Q: The target is UPF0122 protein GXX47_01310, from Bacillota: MIDQTVHMGLLFDFYGQLLTEKQRLFFSLYHQDDLSLGEIAEQYGVTRQAVYDIIQRSQKTLINFEEKLGLIKRHIRQREQLERLQKKLKELADELAQTAASMPWQKQLAEAQALLAELIEEF

The starting binder is this nanobody: QVQLQESGGGLVQPGGSLRLSCAASGSGVNFLLMGWYRQPPGKQREWVATIARSGAAFYADSVKGRFAISRDNAKNTVYLQMNDLKPEDTAVYYCNAKDFTSESWGQGTQVTVSS

Here is the predicted structure of the unmutated complex.
Amino acid sequence: MIDQTVHMGLLFDFYGQLLTEKQRLFFSLYHQDDLSLGEIAEQYGVTRQAVYDIIQRSQKTLINFEEKLGLIKRHIRQREQLERLQKKLKELADELAQTAASMPWQKQLAEAQALLAELIEEF
Amino acid sequence: QVQLQESGGGLVQPGGSLRLSCAASGSGVNFLLMGWYRQPPGKQREWVATIARSGAAFYADSVKGRFAISRDNAKNTVYLQMNDLKPEDTAVYYCNAKDFTSESWGQGTQVTVSS
Repeated sequence: MIDQTVHMGLLFDFYGQLLTEKQRLFFSLYHQDDLSLGEIAEQYGVTRQAVYDIIQRSQKTLINFEEKLGLIKRHIRQREQLERLQKKLKELADELAQTAASMPWQKQLAEAQALLAELIEEF
Repeated sequence: QVQLQESGGGLVQPGGSLRLSCAASGSGVNFLLMGWYRQPPGKQREWVATIARSGAAFYADSVKGRFAISRDNAKNTVYLQMNDLKPEDTAVYYCNAKDFTSESWGQGTQVTVSS
């Protein structure tokens, strides 16, 4: 669940504005638009090595921000906990549905489930 | 809705100092990152400095050692202390606040450095 689960796309989406304009451009062309190093180099009149160096520095910069701040890792962990709670509420709702005496509780639980679903969607 | 209001801009001589402030108001003002960007005349907006709730701060190379960013989480306010100002620092400075679901920008405050 560590660094391998933090995709470059997530790093760029959250921290990309802290890169220079050229870093953002080359990173997005390579990682989001799937251009090769050679294609980028040809389009911008630079060497393949220059393109590679800029992309590598950009990746290191993004990784360093997350290593120091841990904001994405924490967000993912918190979302997983909310989803686990949602699963537990669903299991409780299914158990209560098996008893006829629980009809008033079923409405309250349905309302709690709806609130949680809204929270997760906004998270 | 979050609103960001910058203040503290103005005209200053080279070598002078200014302190910018940006106050956040509205619902959901618990931002993970707050920071400053600037748009010099005729140029694209560029990043200046960013600070996390923890106080960890990051700076663009062009301002390191001259600018200091800080934040007061209780007041939802971020500050930019700008020292040793140069004509190249002339720009509209924008406050930015962000978390995973939203990003807000201020209206901008003009900083002019000239003799």

A: Every structure and binding effect here is predicted from computer-modelled interfaces, with nothing measured.

Q: Numbering each chain sequentially, binder N30 in CDR1 has no steady target contact, while F100 in CDR3 rests against target F14, L71, I72 and H75. Rate N30G with F100L: helps, hurts, or neutral?

A: Hurts badly, by prediction, so the starting design remains the reference, our running best. No reliable pose emerges. Leucine may cover too little of that largely hydrophobic patch, though either swap could be responsible.

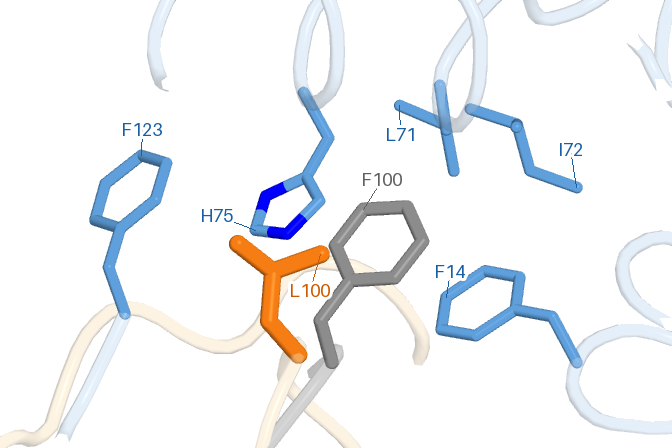
F100L is overlaid on the reference pose, with the old side chain gray, the new one orange, and target F14, L71, I72, H75 and F123 blue. The close-ups each come from a single predicted structure, whose polar contacts are dashed; some don't hold up in repeat predictions, and the text doesn't count them.

Q: Binder L33 in CDR1 touches target F14, Y15 and L71. Binder K98 in CDR3 lies against F14 and hydrogen-bonds to its backbone. With L33V and K98A, does the binder become less sticky?

A: Yes, far less sticky in the prediction, with no dependable pose. Valine has less reach and alanine cannot make that hydrogen bond, so both may loosen the hold around F14.

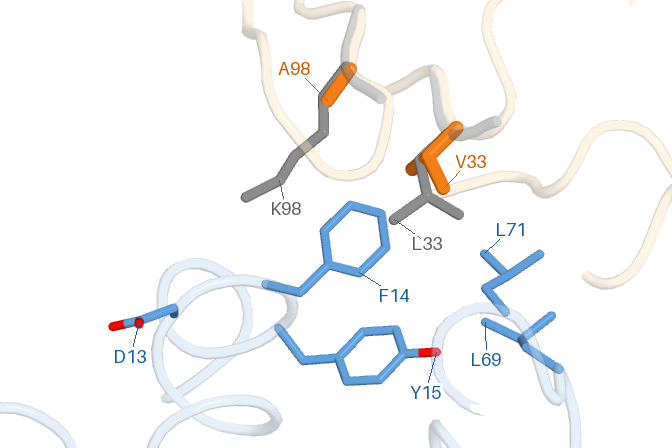
L33V and K98A are overlaid on the reference pose beside target F14, Y15 and L71.

Q: Binder L32 in CDR1 leans on target F14 and L71. Does L32I strengthen the binder's hold?

A: No, predicted binding gets much weaker, and the candidate cannot be placed confidently. Branching nearer the backbone might disturb the loop, but there are no contacts to confirm that.

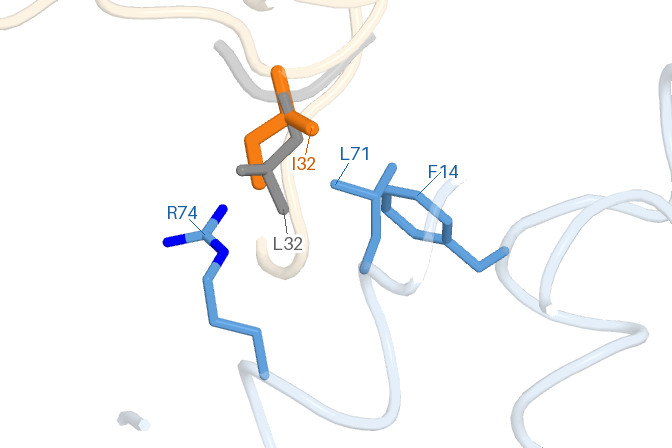
L32I is shown with target F14, L71 and R74.

Q: Binder T50 in CDR2 meets target L18, and binder F100 covers the patch around target F14. Evaluate T50M with F100L: better binder, worse binder, or equivalent?

A: A far worse binder, as modelled, without a trustworthy pose. Methionine may crowd L18, but the loss of the ring at 100 could also explain it.

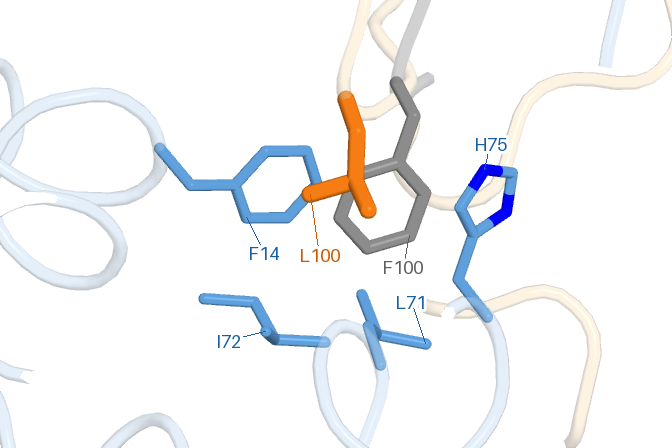
F100L is shown with target F14, L71, I72 and H75.

Q: Binder K98 and F100 both touch target F14. Rate K98H with F100W: helps, hurts, or neutral?

A: The pair is predicted to hurt greatly, and the pose is uncertain. Histidine may fall short of the F14 backbone, while tryptophan, though aromatic, may be too bulky.

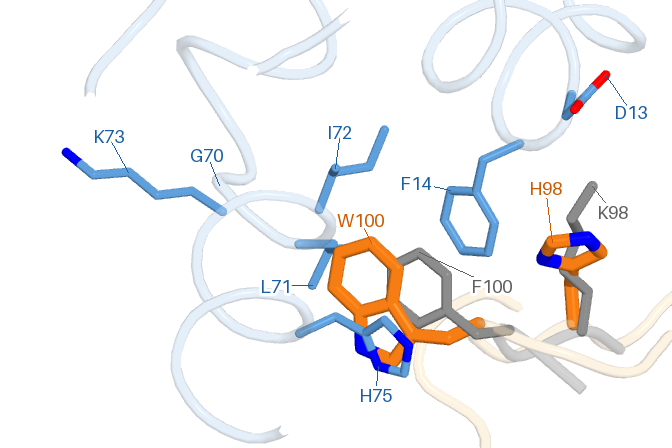
K98H and F100W are overlaid on the reference pose beside target F14, L71, I72 and H75.

Q: Binder F58 in CDR2 lies against target F65, K68 and L69, and binder T101 in CDR3 against target F123. With F58R and T101K, is the binder less sticky?

A: Yes, it is expected to be much less sticky, and no clear pose forms. Two new positive charges probably suit these greasy contacts poorly, especially beside the target's positive K68.

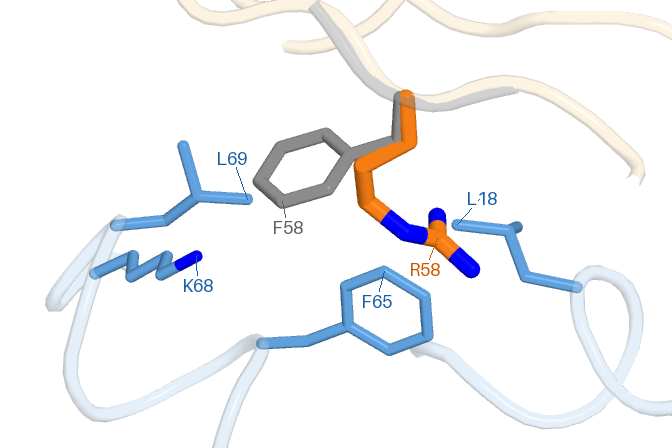
F58R is overlaid on the reference pose beside target L18, F65, K68 and L69.

Q: Binder K98 bonds to the backbone of target F14, while binder F100 touches that residue along with L71, I72 and H75. Do K98W and F100I strengthen the hold?

A: No, computed binding gets far weaker, leaving no reliable contacts to read. Rigid tryptophan probably cannot mimic lysine's flexible reach, and isoleucine lacks a broad ring face.

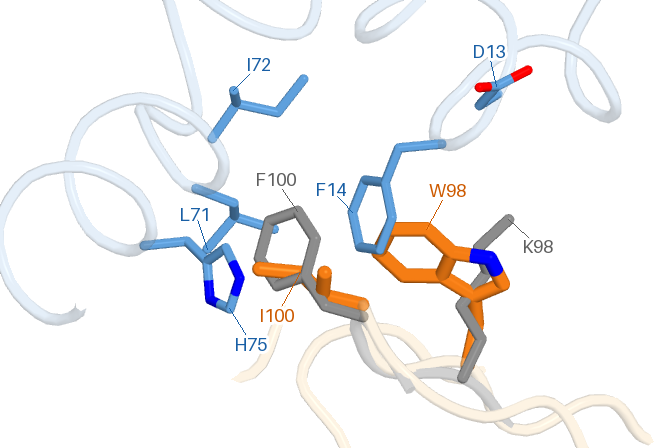
K98W and F100I are overlaid on the reference pose beside target D13, F14, L71, I72 and H75.

Q: In CDR2, binder A56 only grazes target L69, while binder F58 contacts target F65, K68 and L69. Evaluate A56I with F58I: better, worse, or equivalent?

A: A better binder by prediction, and this candidate becomes the reference. I56 now sits firmly against L69, and I58 keeps F65 and K68, although binder L32 loses target L71. Two medium hydrophobic side chains may fit this helical surface better than one small and one large, but neither swap earns the credit alone.

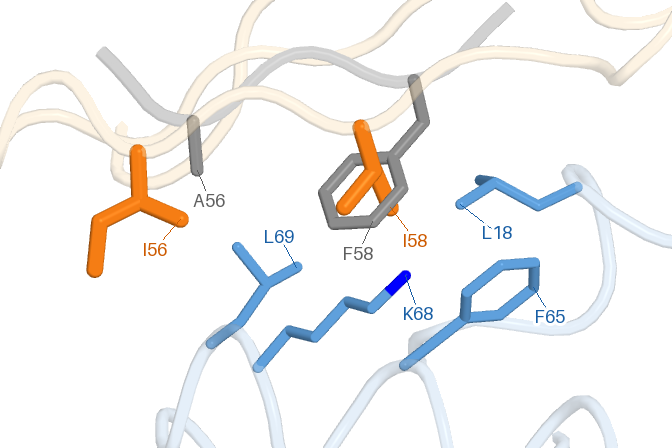
A56I and F58I are shown with target L18, F65, K68 and L69.

Q: In this reference, binder K98 and F100 still meet target F14. Rate K98Y with F100T: helps, hurts, or neutral?

A: Hurts severely in the model, with no convincing pose. Tyrosine may forfeit lysine's hydrogen bond, and small, polar threonine offers little hydrophobic surface.

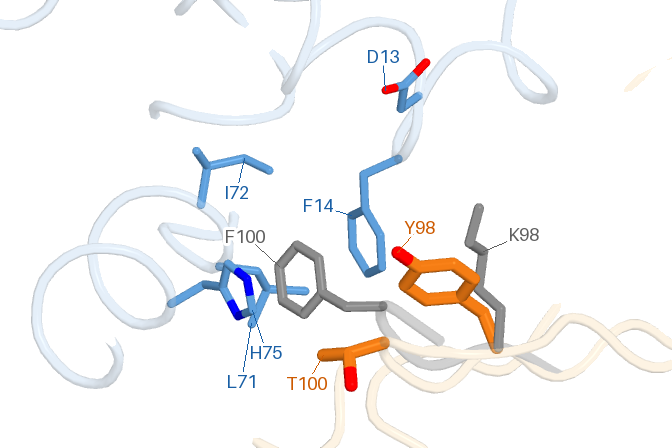
K98Y and F100T are overlaid on the reference pose beside target D13, F14, L71, I72 and H75.

Q: Binder I58 touches target F65 and K68. With I58Y, does the binder become less sticky?

A: Yes, predicted stickiness drops sharply, and the pose is unresolved. Phenylalanine fits here in the starting design, so the trouble may be tyrosine's hydroxyl, or a ring crowding the binder's new I56.

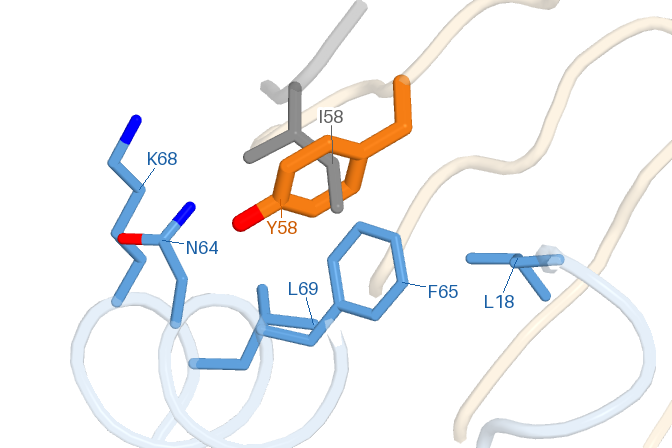
I58Y is shown with target L18, N64, F65, K68 and L69.

Q: Binder F100 spans target F14, L71, I72 and H75. Does F100I alone strengthen the hold?

A: No, modelled binding gets much weaker, with no dependable placement. Isoleucine is also hydrophobic, which suggests that the ring's shape and reach matter.

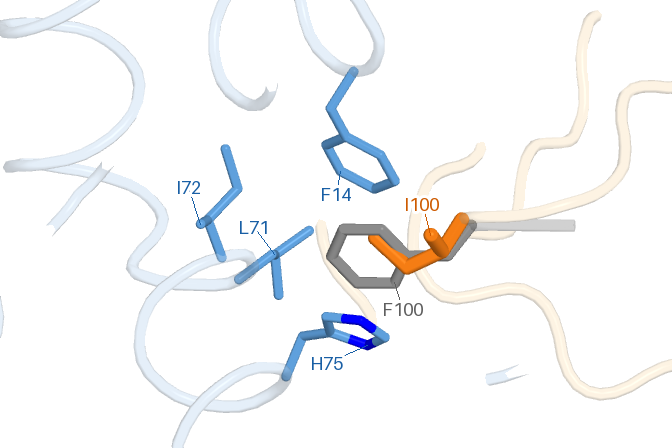
F100I is shown with target F14, L71, I72 and H75.

Q: In the current reference, binder T50 only brushes target L18. Evaluate T50A: better, worse, or equivalent?

A: A better binder, as computed, so T50A joins A56I and F58I in the reference. A50 also just brushes L18, so the contacts don't explain the gain. Removing a polar, branched side chain beside leucine may ease the fit.

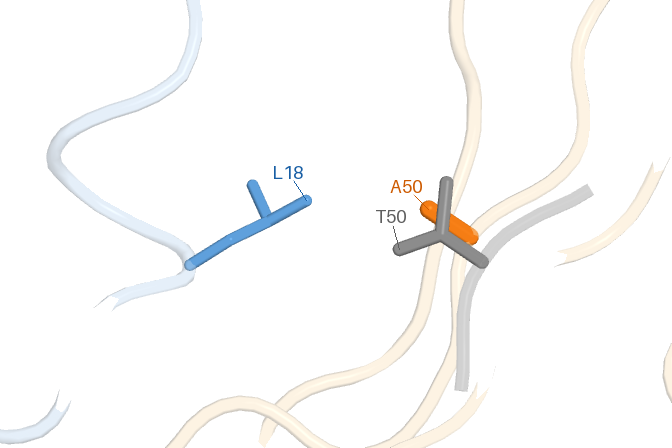
T50A is shown with target L18.

Q: Binder I56 rests on target L69. Rate I56F: helps, hurts, or neutral?

A: Hurts, according to the prediction, so I56 stays. The ring keeps L69 and adds target K68, but touching more need not mean fitting better. It may be too bulky here.

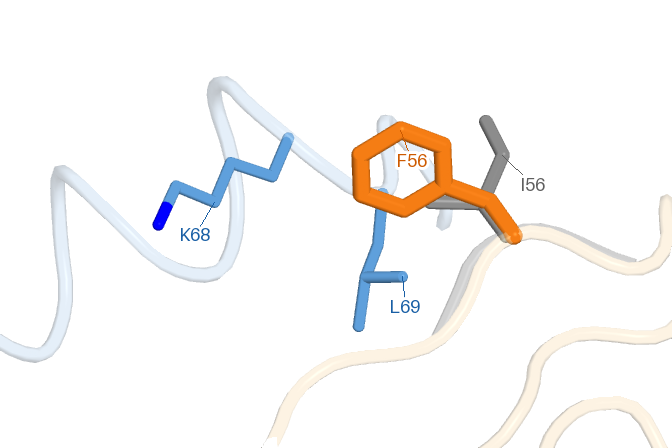
I56F is shown with target K68 and L69.

Q: Binder F100 still covers target F14, L71, I72 and H75. With F100T alone, is the binder less sticky?

A: Yes, far less sticky as modelled. Threonine keeps F14 and H75 but loses L71 and I72. Binder K98 gains a hydrogen bond to the backbone of target D13, which apparently cannot make up for the lost hydrophobic contact.

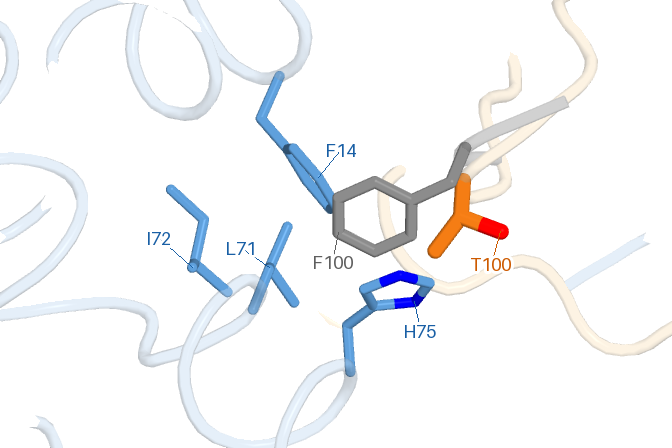
F100T is shown with target F14, L71, I72 and H75.

Q: Binder I56 meets target L69, and binder F100 covers that same patch around target F14. Do I56A and F100L strengthen the hold?

A: No, predicted binding gets weaker, and the reference stands. A56 only skims target K68 and L69, while L100 keeps target F14 and H75 but misses L71 and I72. Both smaller side chains probably leave gaps, though their effects cannot be separated.

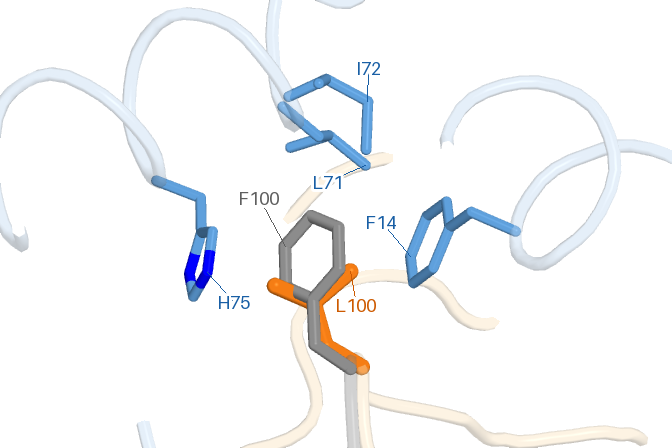
F100L is shown with target F14, L71, I72 and H75.

Q: Binder L33 now lies against target F14 and L71. Evaluate L33R: better, worse, or equivalent?

A: A far worse binder by prediction, with no credible pose. Burying arginine's charge against two hydrophobic residues is probably costly.

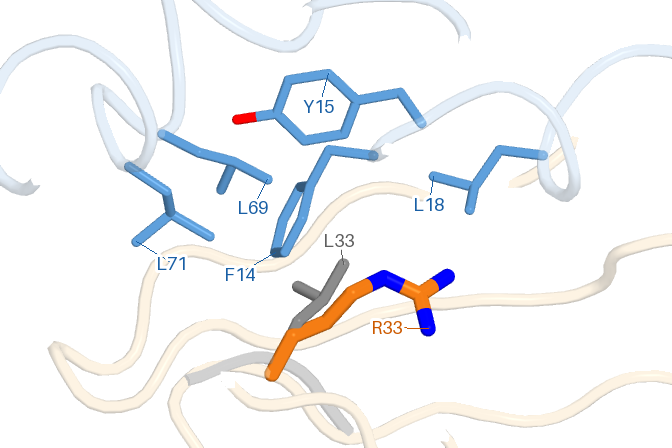
L33R is overlaid on the reference pose beside target F14, Y15, L18, L69 and L71.

Q: Which design comes out best overall?

A: The one carrying T50A, A56I and F58I. It is predicted to bind far better than the start, with moderate confidence in its interface.

Its sequence is: QVQLQESGGGLVQPGGSLRLSCAASGSGVNFLLMGWYRQPPGKQREWVAAIARSGIAIYADSVKGRFAISRDNAKNTVYLQMNDLKPEDTAVYYCNAKDFTSESWGQGTQVTVSS

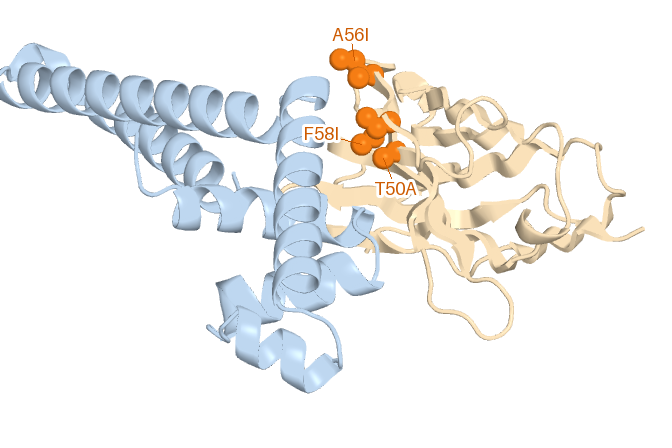
The whole final complex shows the target in pale blue and the binder in pale orange, with the T50A, A56I and F58I side chains as orange spheres.

Q: What does this target want from a binder?

A: The predictions favor closely fitted hydrophobic side chains on two mostly helical patches. At target F14, L71, I72 and H75, they favor phenylalanine at binder position 100, supported by leucines at 32 and 33. Binder K98 adds a hydrogen bond to the F14 backbone and looks worth keeping, though no candidate changes it alone.

At target F65, K68 and L69, they favor paired isoleucines at binder 56 and 58, with a small alanine at 50 near target L18. The binder's framework also takes part, although no swap tests it: Y37 touches target Q17, W47 meets target L18 and F65, and Q44 hydrogen-bonds to target E21.

The predictions argue against smaller, nonaromatic residues at binder 100, isoleucine at 32, arginine at 33, phenylalanine at 56 and tyrosine at 58. Hydrophobic character alone appears insufficient, since each site also has a preferred size and shape.